# A nanobody against an Asp23/Gls24 family protein

Our target is an Asp23/Gls24 family envelope stress response protein from Aeromicrobium, possibly just one domain of it: MDPGRRAVETREAGYVRVGERLVGAEGVQHVVLEVVRHGSDGVTLLLGRLHGDEVRELLRRELGPDEPVRVRVDVGPTT

Our starting binder is a nanobody of 126 residues: QVQLQESGGGLVQAGGSLRLSCAASERNDSIKIVGWFRQGPGKEREFAAAIDLNLGLKYYADSVKGRFTISRDNDKNTVYLQMNSLKPDDTAVYYCAAAREAPHELVRPESLYNYWGQGTQVTVSS

Here is the predicted structure of the unmutated complex.
Amino acid sequence: MDPGRRAVETREAGYVRVGERLVGAEGVQHVVLEVVRHGSDGVTLLLGRLHGDEVRELLRRELGPDEPVRVRVDVGPTT
Amino acid sequence: QVQLQESGGGLVQAGGSLRLSCAASERNDSIKIVGWFRQGPGKEREFAAAIDLNLGLKYYADSVKGRFTISRDNDKNTVYLQMNSLKPDDTAVYYCAAAREAPHELVRPESLYNYWGQGTQVTVSS
Repeated sequence: MDPGRRAVETREAGYVRVGERLVGAEGVQHVVLEVVRHGSDGVTLLLGRLHGDEVRELLRRELGPDEPVRVRVDVGPTT
Repeated sequence: QVQLQESGGGLVQAGGSLRLSCAASERNDSIKIVGWFRQGPGKEREFAAAIDLNLGLKYYADSVKGRFTISRDNDKNTVYLQMNSLKPDDTAVYYCAAAREAPHELVRPESLYNYWGQGTQVTVSS
């Protein structure tokens, strides 16, 4: 696999883990700080909006278990 | 038992800089976050900055954003607070604190921090 071509992958929300970075509109990144799984009801994610390694905003998102999210795969949970 | 020791406080003119250090007496793998709190004259102690030791993520109070930078060394027993563009309102006793639970709030209550230093005075003159 070419790591550059796999920098972002689509994943079901149920498989998201703490420390992963989610990529949203306009390339805005959020780090997953907490995952609460509700089985077939989905997940609740606590997200930190990133600017570099700074968390500038916290937000809570509720997602279905199969809801697609975009995850950075070329960056570890820490720098 | 972990003990925290602050250093680097002192007197500085407004617009100046100081770098605070927080050294732990021993490595403790259960510590997840190190933070800085400050208490100005006649005020309640307030959160200033924190660093998540596992993820390397940094958190700042609005009053210090853009002026203070928190960091750690690679040996991981020392956390630093670089304070730039200091103002008289930054005058306070600065406390280092450590918590065994990862913070899930931008500003964590003091009661969640398990270990505290004795404080170092920072005085910013006009």

The site consists mostly of strands, where the target's hydrophobic Val31, Leu33, Val55 and Leu58 mix with charged residues such as Glu54 and Arg60. The nanobody meets it with CDR2, CDR3 and a little framework. Numbering runs sequentially along each chain and follows no antibody scheme. Every structure and binding outcome here is a computer prediction, with nothing measured.

## The CDR3 loop

We begin with leucine 106 to glycine, at a binder position that rests against the target's Leu58. According to the prediction, this candidate binds about as well as the start, which we keep. Glycine hardly reaches Leu58, but the binder's His104 gains a backbone hydrogen bond to the target's Arg60, perhaps offsetting the loss.

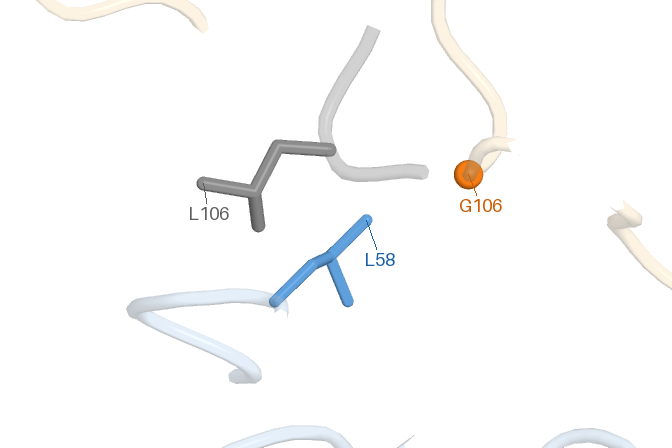
Leucine 106 to glycine near the target's Leu58, with the old binder overlaid on the new pose, the old side chain gray, the new one orange and target residues blue. The close-ups each come from a single predicted structure, whose polar contacts are dashed; the text counts only contacts that most of the models share.

Next is proline 103 to asparagine, where the proline makes no lasting contact with the target. Predicted binding is higher, and this becomes the best design so far. Asparagine makes no lasting contact either. Removing proline's rigid ring may let the loop settle differently, but the contacts cannot tell us.

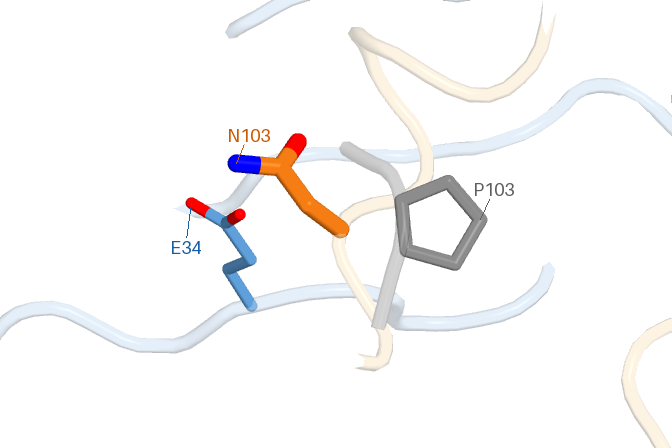
Proline 103 to asparagine, with the target's Glu34.

Now we take histidine 104 to isoleucine together with glutamate 105 to aspartate. His104 lies against the target's Leu33, while Glu105 touches Leu46 and Leu58, forms a salt bridge with Arg60 and sits near the like-charged Glu34. The candidate is a far weaker predicted hit than the best design so far. No reliable pose emerges. The shorter aspartate might struggle to reach Arg60, but we cannot separate the two substitutions.

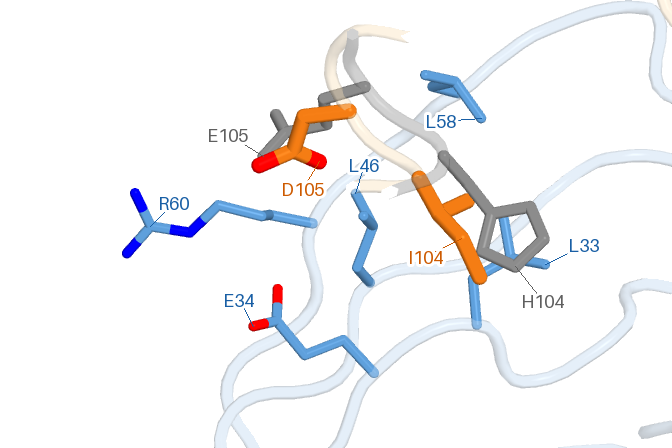
Histidine 104 to isoleucine and glutamate 105 to aspartate, with the target's Leu33, Glu34, Leu46, Leu58 and Arg60.

Serine 111 to asparagine alters a residue with no consistent target contact. The change seems to do little to predicted binding, so serine stays. Asparagine also stays clear of the target, which probably explains the indifference.

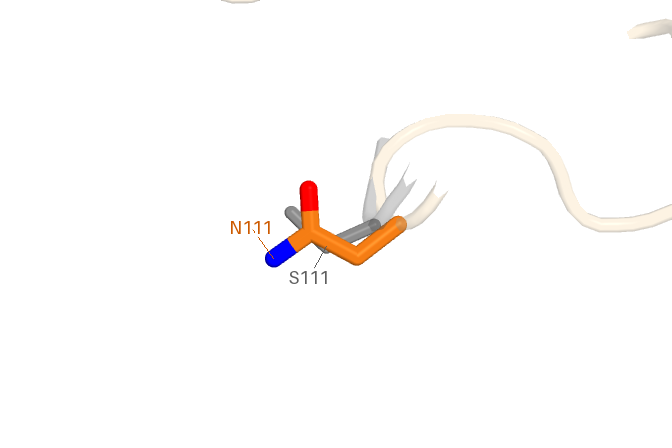
Serine 111 to asparagine, with no target residue near enough to draw.

## CDR2 and the target's strand edge

The binder's Leu57 nestles against the target's Val31 and Val55, and we try leucine 57 to histidine. The prediction has this variant binding far worse than the best design so far. It cannot be placed with confidence, plausibly because a polar ring suits those hydrophobic valines poorly.

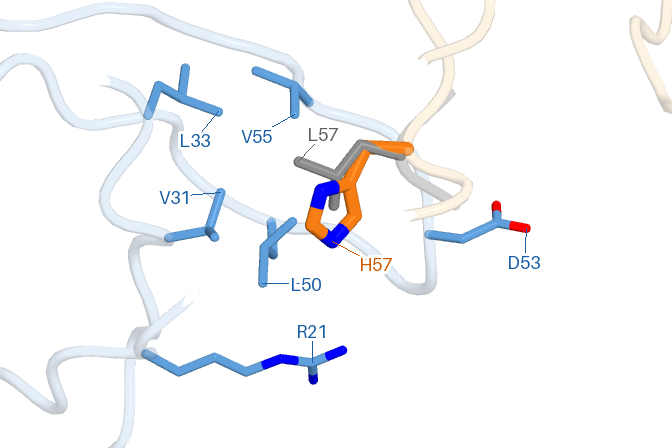
Leucine 57 to histidine, with target residues including Val31, Leu33 and Val55.

Tyrosine 59 to isoleucine replaces a ring that leans on the target's Val55. Here, computed binding is lower. Isoleucine only grazes Val55, suggesting that it cannot cover the surface as the broad ring does.

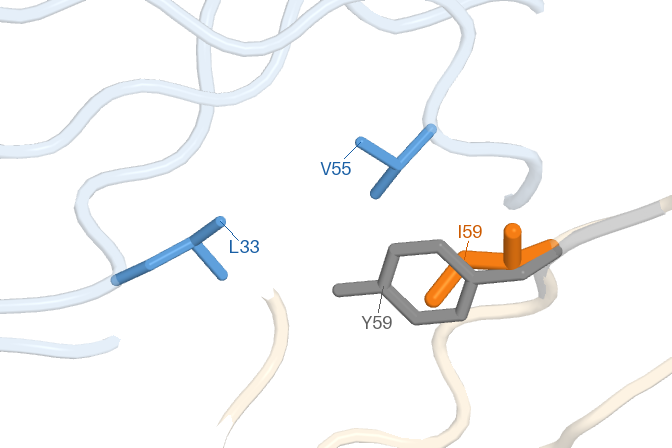
Tyrosine 59 to isoleucine, with the target's Leu33 and Val55.

We then pair lysine 58 to valine with alanine 99 to serine. Lys58 touches the target's Asp53 and makes backbone-to-backbone hydrogen bonds with Asp53 and Val55, while Ala99, in CDR3, has no regular contact. This is a stronger predicted hit, and we carry both substitutions forward. Val58 keeps those contacts and also packs against the target's Glu54, whereas Ser99 gains none. Valine favors a strand conformation and may steady the backbone pairing, though neither substitution can be credited alone.

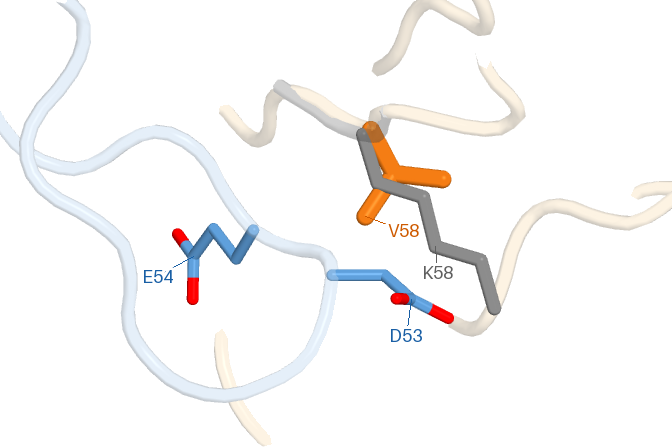
Lysine 58 to valine, with the target's Asp53 and Glu54.

Leucine 55 to lysine changes the binder residue lying over the target's Gly19. In the model, this seems to hurt binding badly. Lysine merely brushes Val18 and Gly19. Glycine leaves the target's backbone exposed, and a compact hydrophobic group probably covers it better than a flexible, charged one.

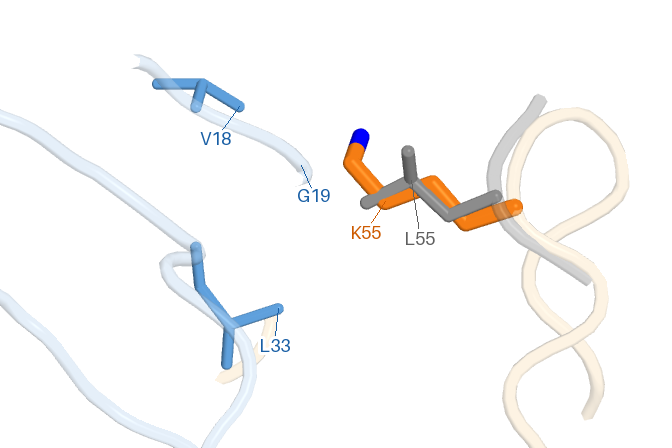
Leucine 55 to lysine, with the target's Val18, Gly19 and Leu33.

## Where the two loops meet the sheet

Another candidate combines glycine 56 to leucine with glutamate 105 to glycine. Gly56 scarcely touches the target's Asp53, and Glu105 holds the salt bridge to Arg60. The variant is predicted to bind far worse than the best design so far. Leu56 adds no real contact, Gly105 only skims Leu33 and Leu58, and the binder's Val58 stops packing against Asp53. The missing salt bridge is a likely cost, but replacing Gly56 could also strain CDR2.

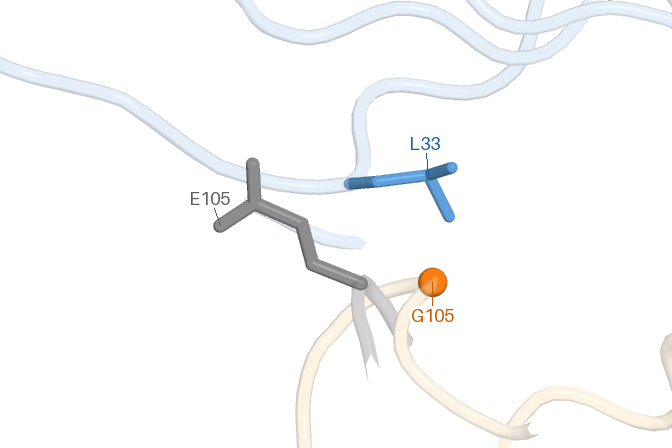
Glutamate 105 to glycine near the target's Leu33, with the old binder overlaid on the new pose.

With asparagine 103 to tyrosine, we revisit a position that has no stable contact. Expected binding is lower. Tyrosine finds no partner, yet its neighbors shift: the binder's Leu106 gains the target's Val55, Arg56 and Glu57, while Glu105 leaves Leu46 and Glu34, and Val58 loses its packing on Asp53. Position 103 may therefore act through the shape of the loop.

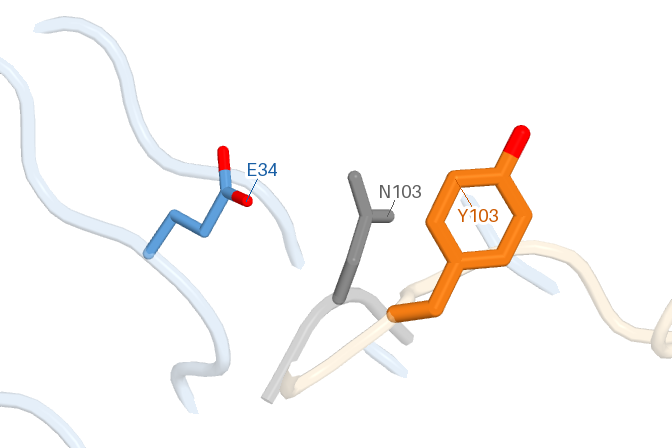
Asparagine 103 to tyrosine, with the target's Glu34.

Histidine 104 to leucine puts an aliphatic side chain where the ring meets the target's Leu33. This binder comes out as a much weaker predicted hit. Leucine still touches Leu33, so the contacts do not explain the drop.

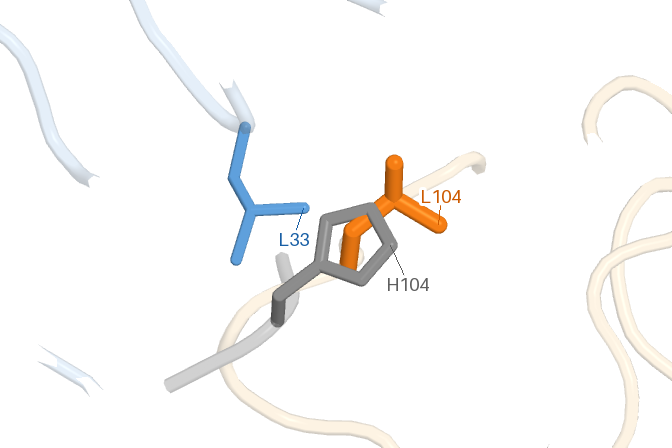
Histidine 104 to leucine, with the target's Leu33.

Glutamate 105 to histidine removes the negative charge near the target's Glu34 and Arg60. The substitution seems to hurt predicted binding. Histidine packs against Leu33, Glu34 and Leu46 and hydrogen-bonds to Glu34, but gives up Leu58 and the Arg60 salt bridge. The binder's Lys65 also moves away from the target's Arg56. Apparently, easing these like-charge encounters does not repay what is lost.

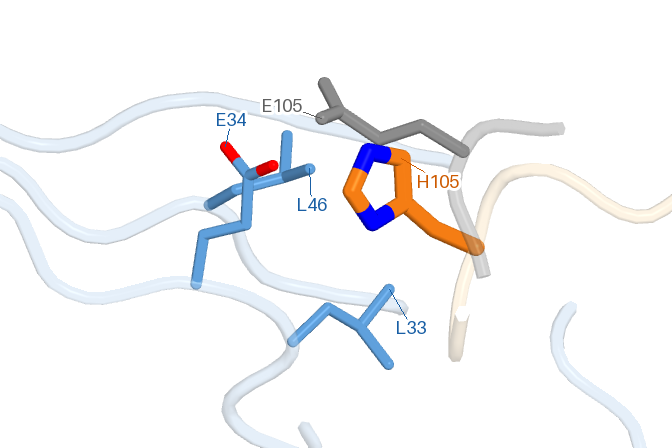
Glutamate 105 to histidine near the target's Leu33, Glu34 and Leu46, with the old binder overlaid on the new pose.

Tyrosine 59 to methionine offers a flexible chain in place of the ring on the target's Val55. According to the prediction, it binds far worse than the best design so far. Methionine still reaches Val55, but the binder's Val58 no longer packs against Asp53. Taken with the isoleucine result, this suggests that the ring supplies a shape that hydrophobicity alone cannot.

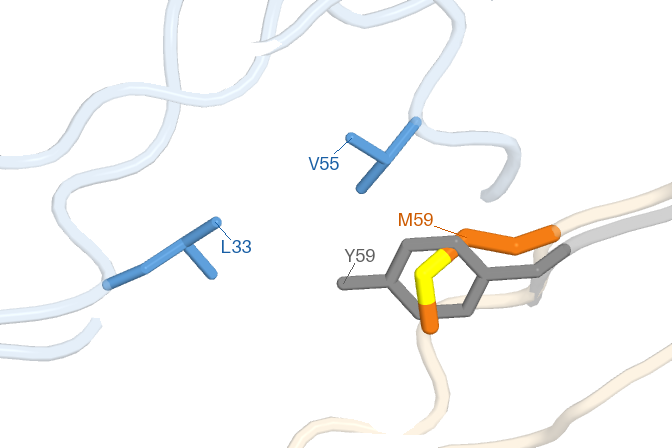
Tyrosine 59 to methionine, with the target's Leu33 and Val55.

For histidine 104 to aspartate, again at the contact with the target's Leu33, computed binding is much lower. Aspartate leaves Leu33 and just grazes Leu58. The binder's Leu106 picks up Leu58, but Glu105 slips from Leu46 and Glu34, and Val58 loses its packing on Asp53. Since hydrophobic and acidic replacements both fare poorly, histidine's flat, polar ring may be what fits.

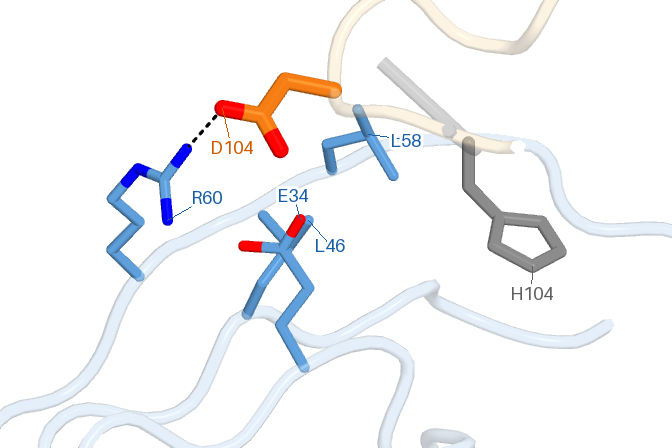
Histidine 104 to aspartate near the target's Glu34, Leu46, Leu58 and Arg60, with the old binder overlaid on the new pose.

## The patch at Val31 and Val55

Leucine 57 to valine shortens the binder side chain that meets the target's Val31 and Val55. The result is a stronger predicted hit, and it becomes the best design so far. Valine keeps both contacts, and the binder's Leu55 now also reaches the target's Val18. A smaller, strand-favoring hydrophobic residue may let CDR2 sit more snugly.

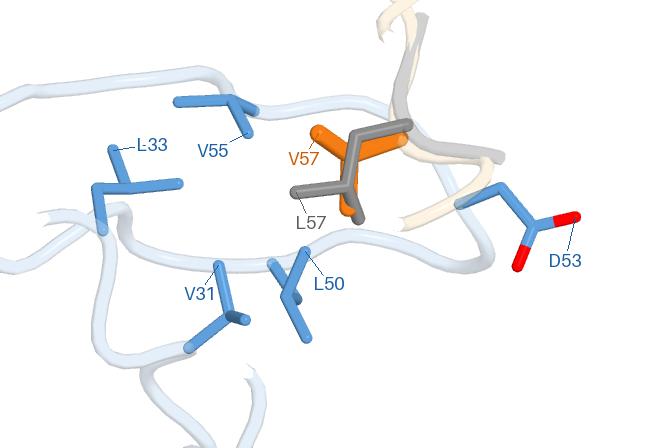
Leucine 57 to valine, with target residues including Val31, Leu33 and Val55.

Valine 57 to lysine brings a long, charged side chain to those same two target valines. This seems to hurt predicted binding severely. As with histidine, no trustworthy pose is found, consistent with a patch that resists burying polar groups.

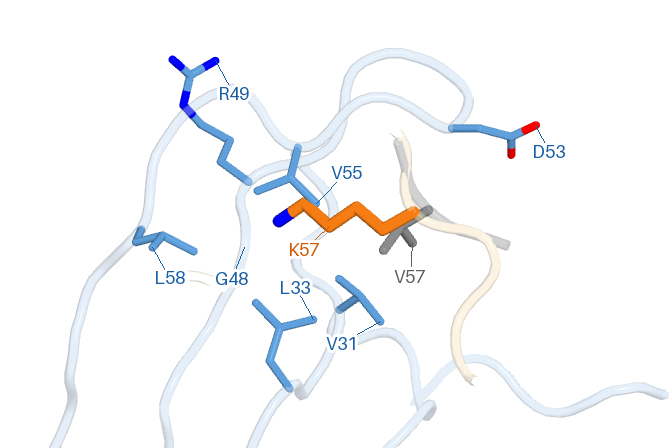
Valine 57 to lysine, overlaid on the earlier design's pose, with target residues including Val31, Asp53 and Val55.

## The whole interface

The best design overall carries leucine 57 to valine, lysine 58 to valine, alanine 99 to serine and proline 103 to asparagine. It is predicted to bind far better than the start, with a confidently modelled interface.

Here is its sequence: QVQLQESGGGLVQAGGSLRLSCAASERNDSIKIVGWFRQGPGKEREFAAAIDLNLGVVYYADSVKGRFTISRDNDKNTVYLQMNSLKPDDTAVYYCAASREANHELVRPESLYNYWGQGTQVTVSS

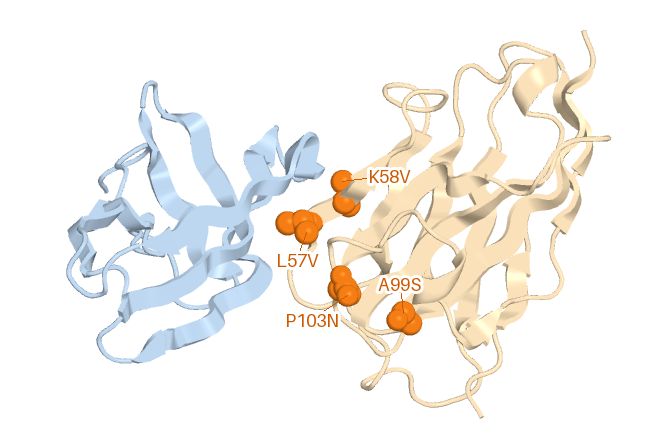
The final complex, with the target pale blue, the binder pale orange and side chains that differ from the start as orange spheres.

So what does this target want? The predictions favor a CDR2 whose backbone pairs with the target's Asp53 and Val55 through position 58, a valine in our best design. Around it, they favor leucine at 55 over the target's Val18 and Gly19, a small hydrophobic residue at 57 against Val31 and Val55, and tyrosine at 59 on Val55. The binder's framework Tyr60 and Lys65 meet the target's Glu54, by packing and a salt bridge respectively, though neither was varied.

In CDR3, the predictions favor histidine at 104 against the target's Leu33, glutamate at 105 reaching Arg60, and asparagine over proline or tyrosine at 103. Positions 106 and 111 each tolerate the one substitution tried. The changes to avoid, on this computed evidence, are lysine at 55, polar or charged side chains at 57, removal of the rings at 59 and 104, and loss of the salt bridge at 105.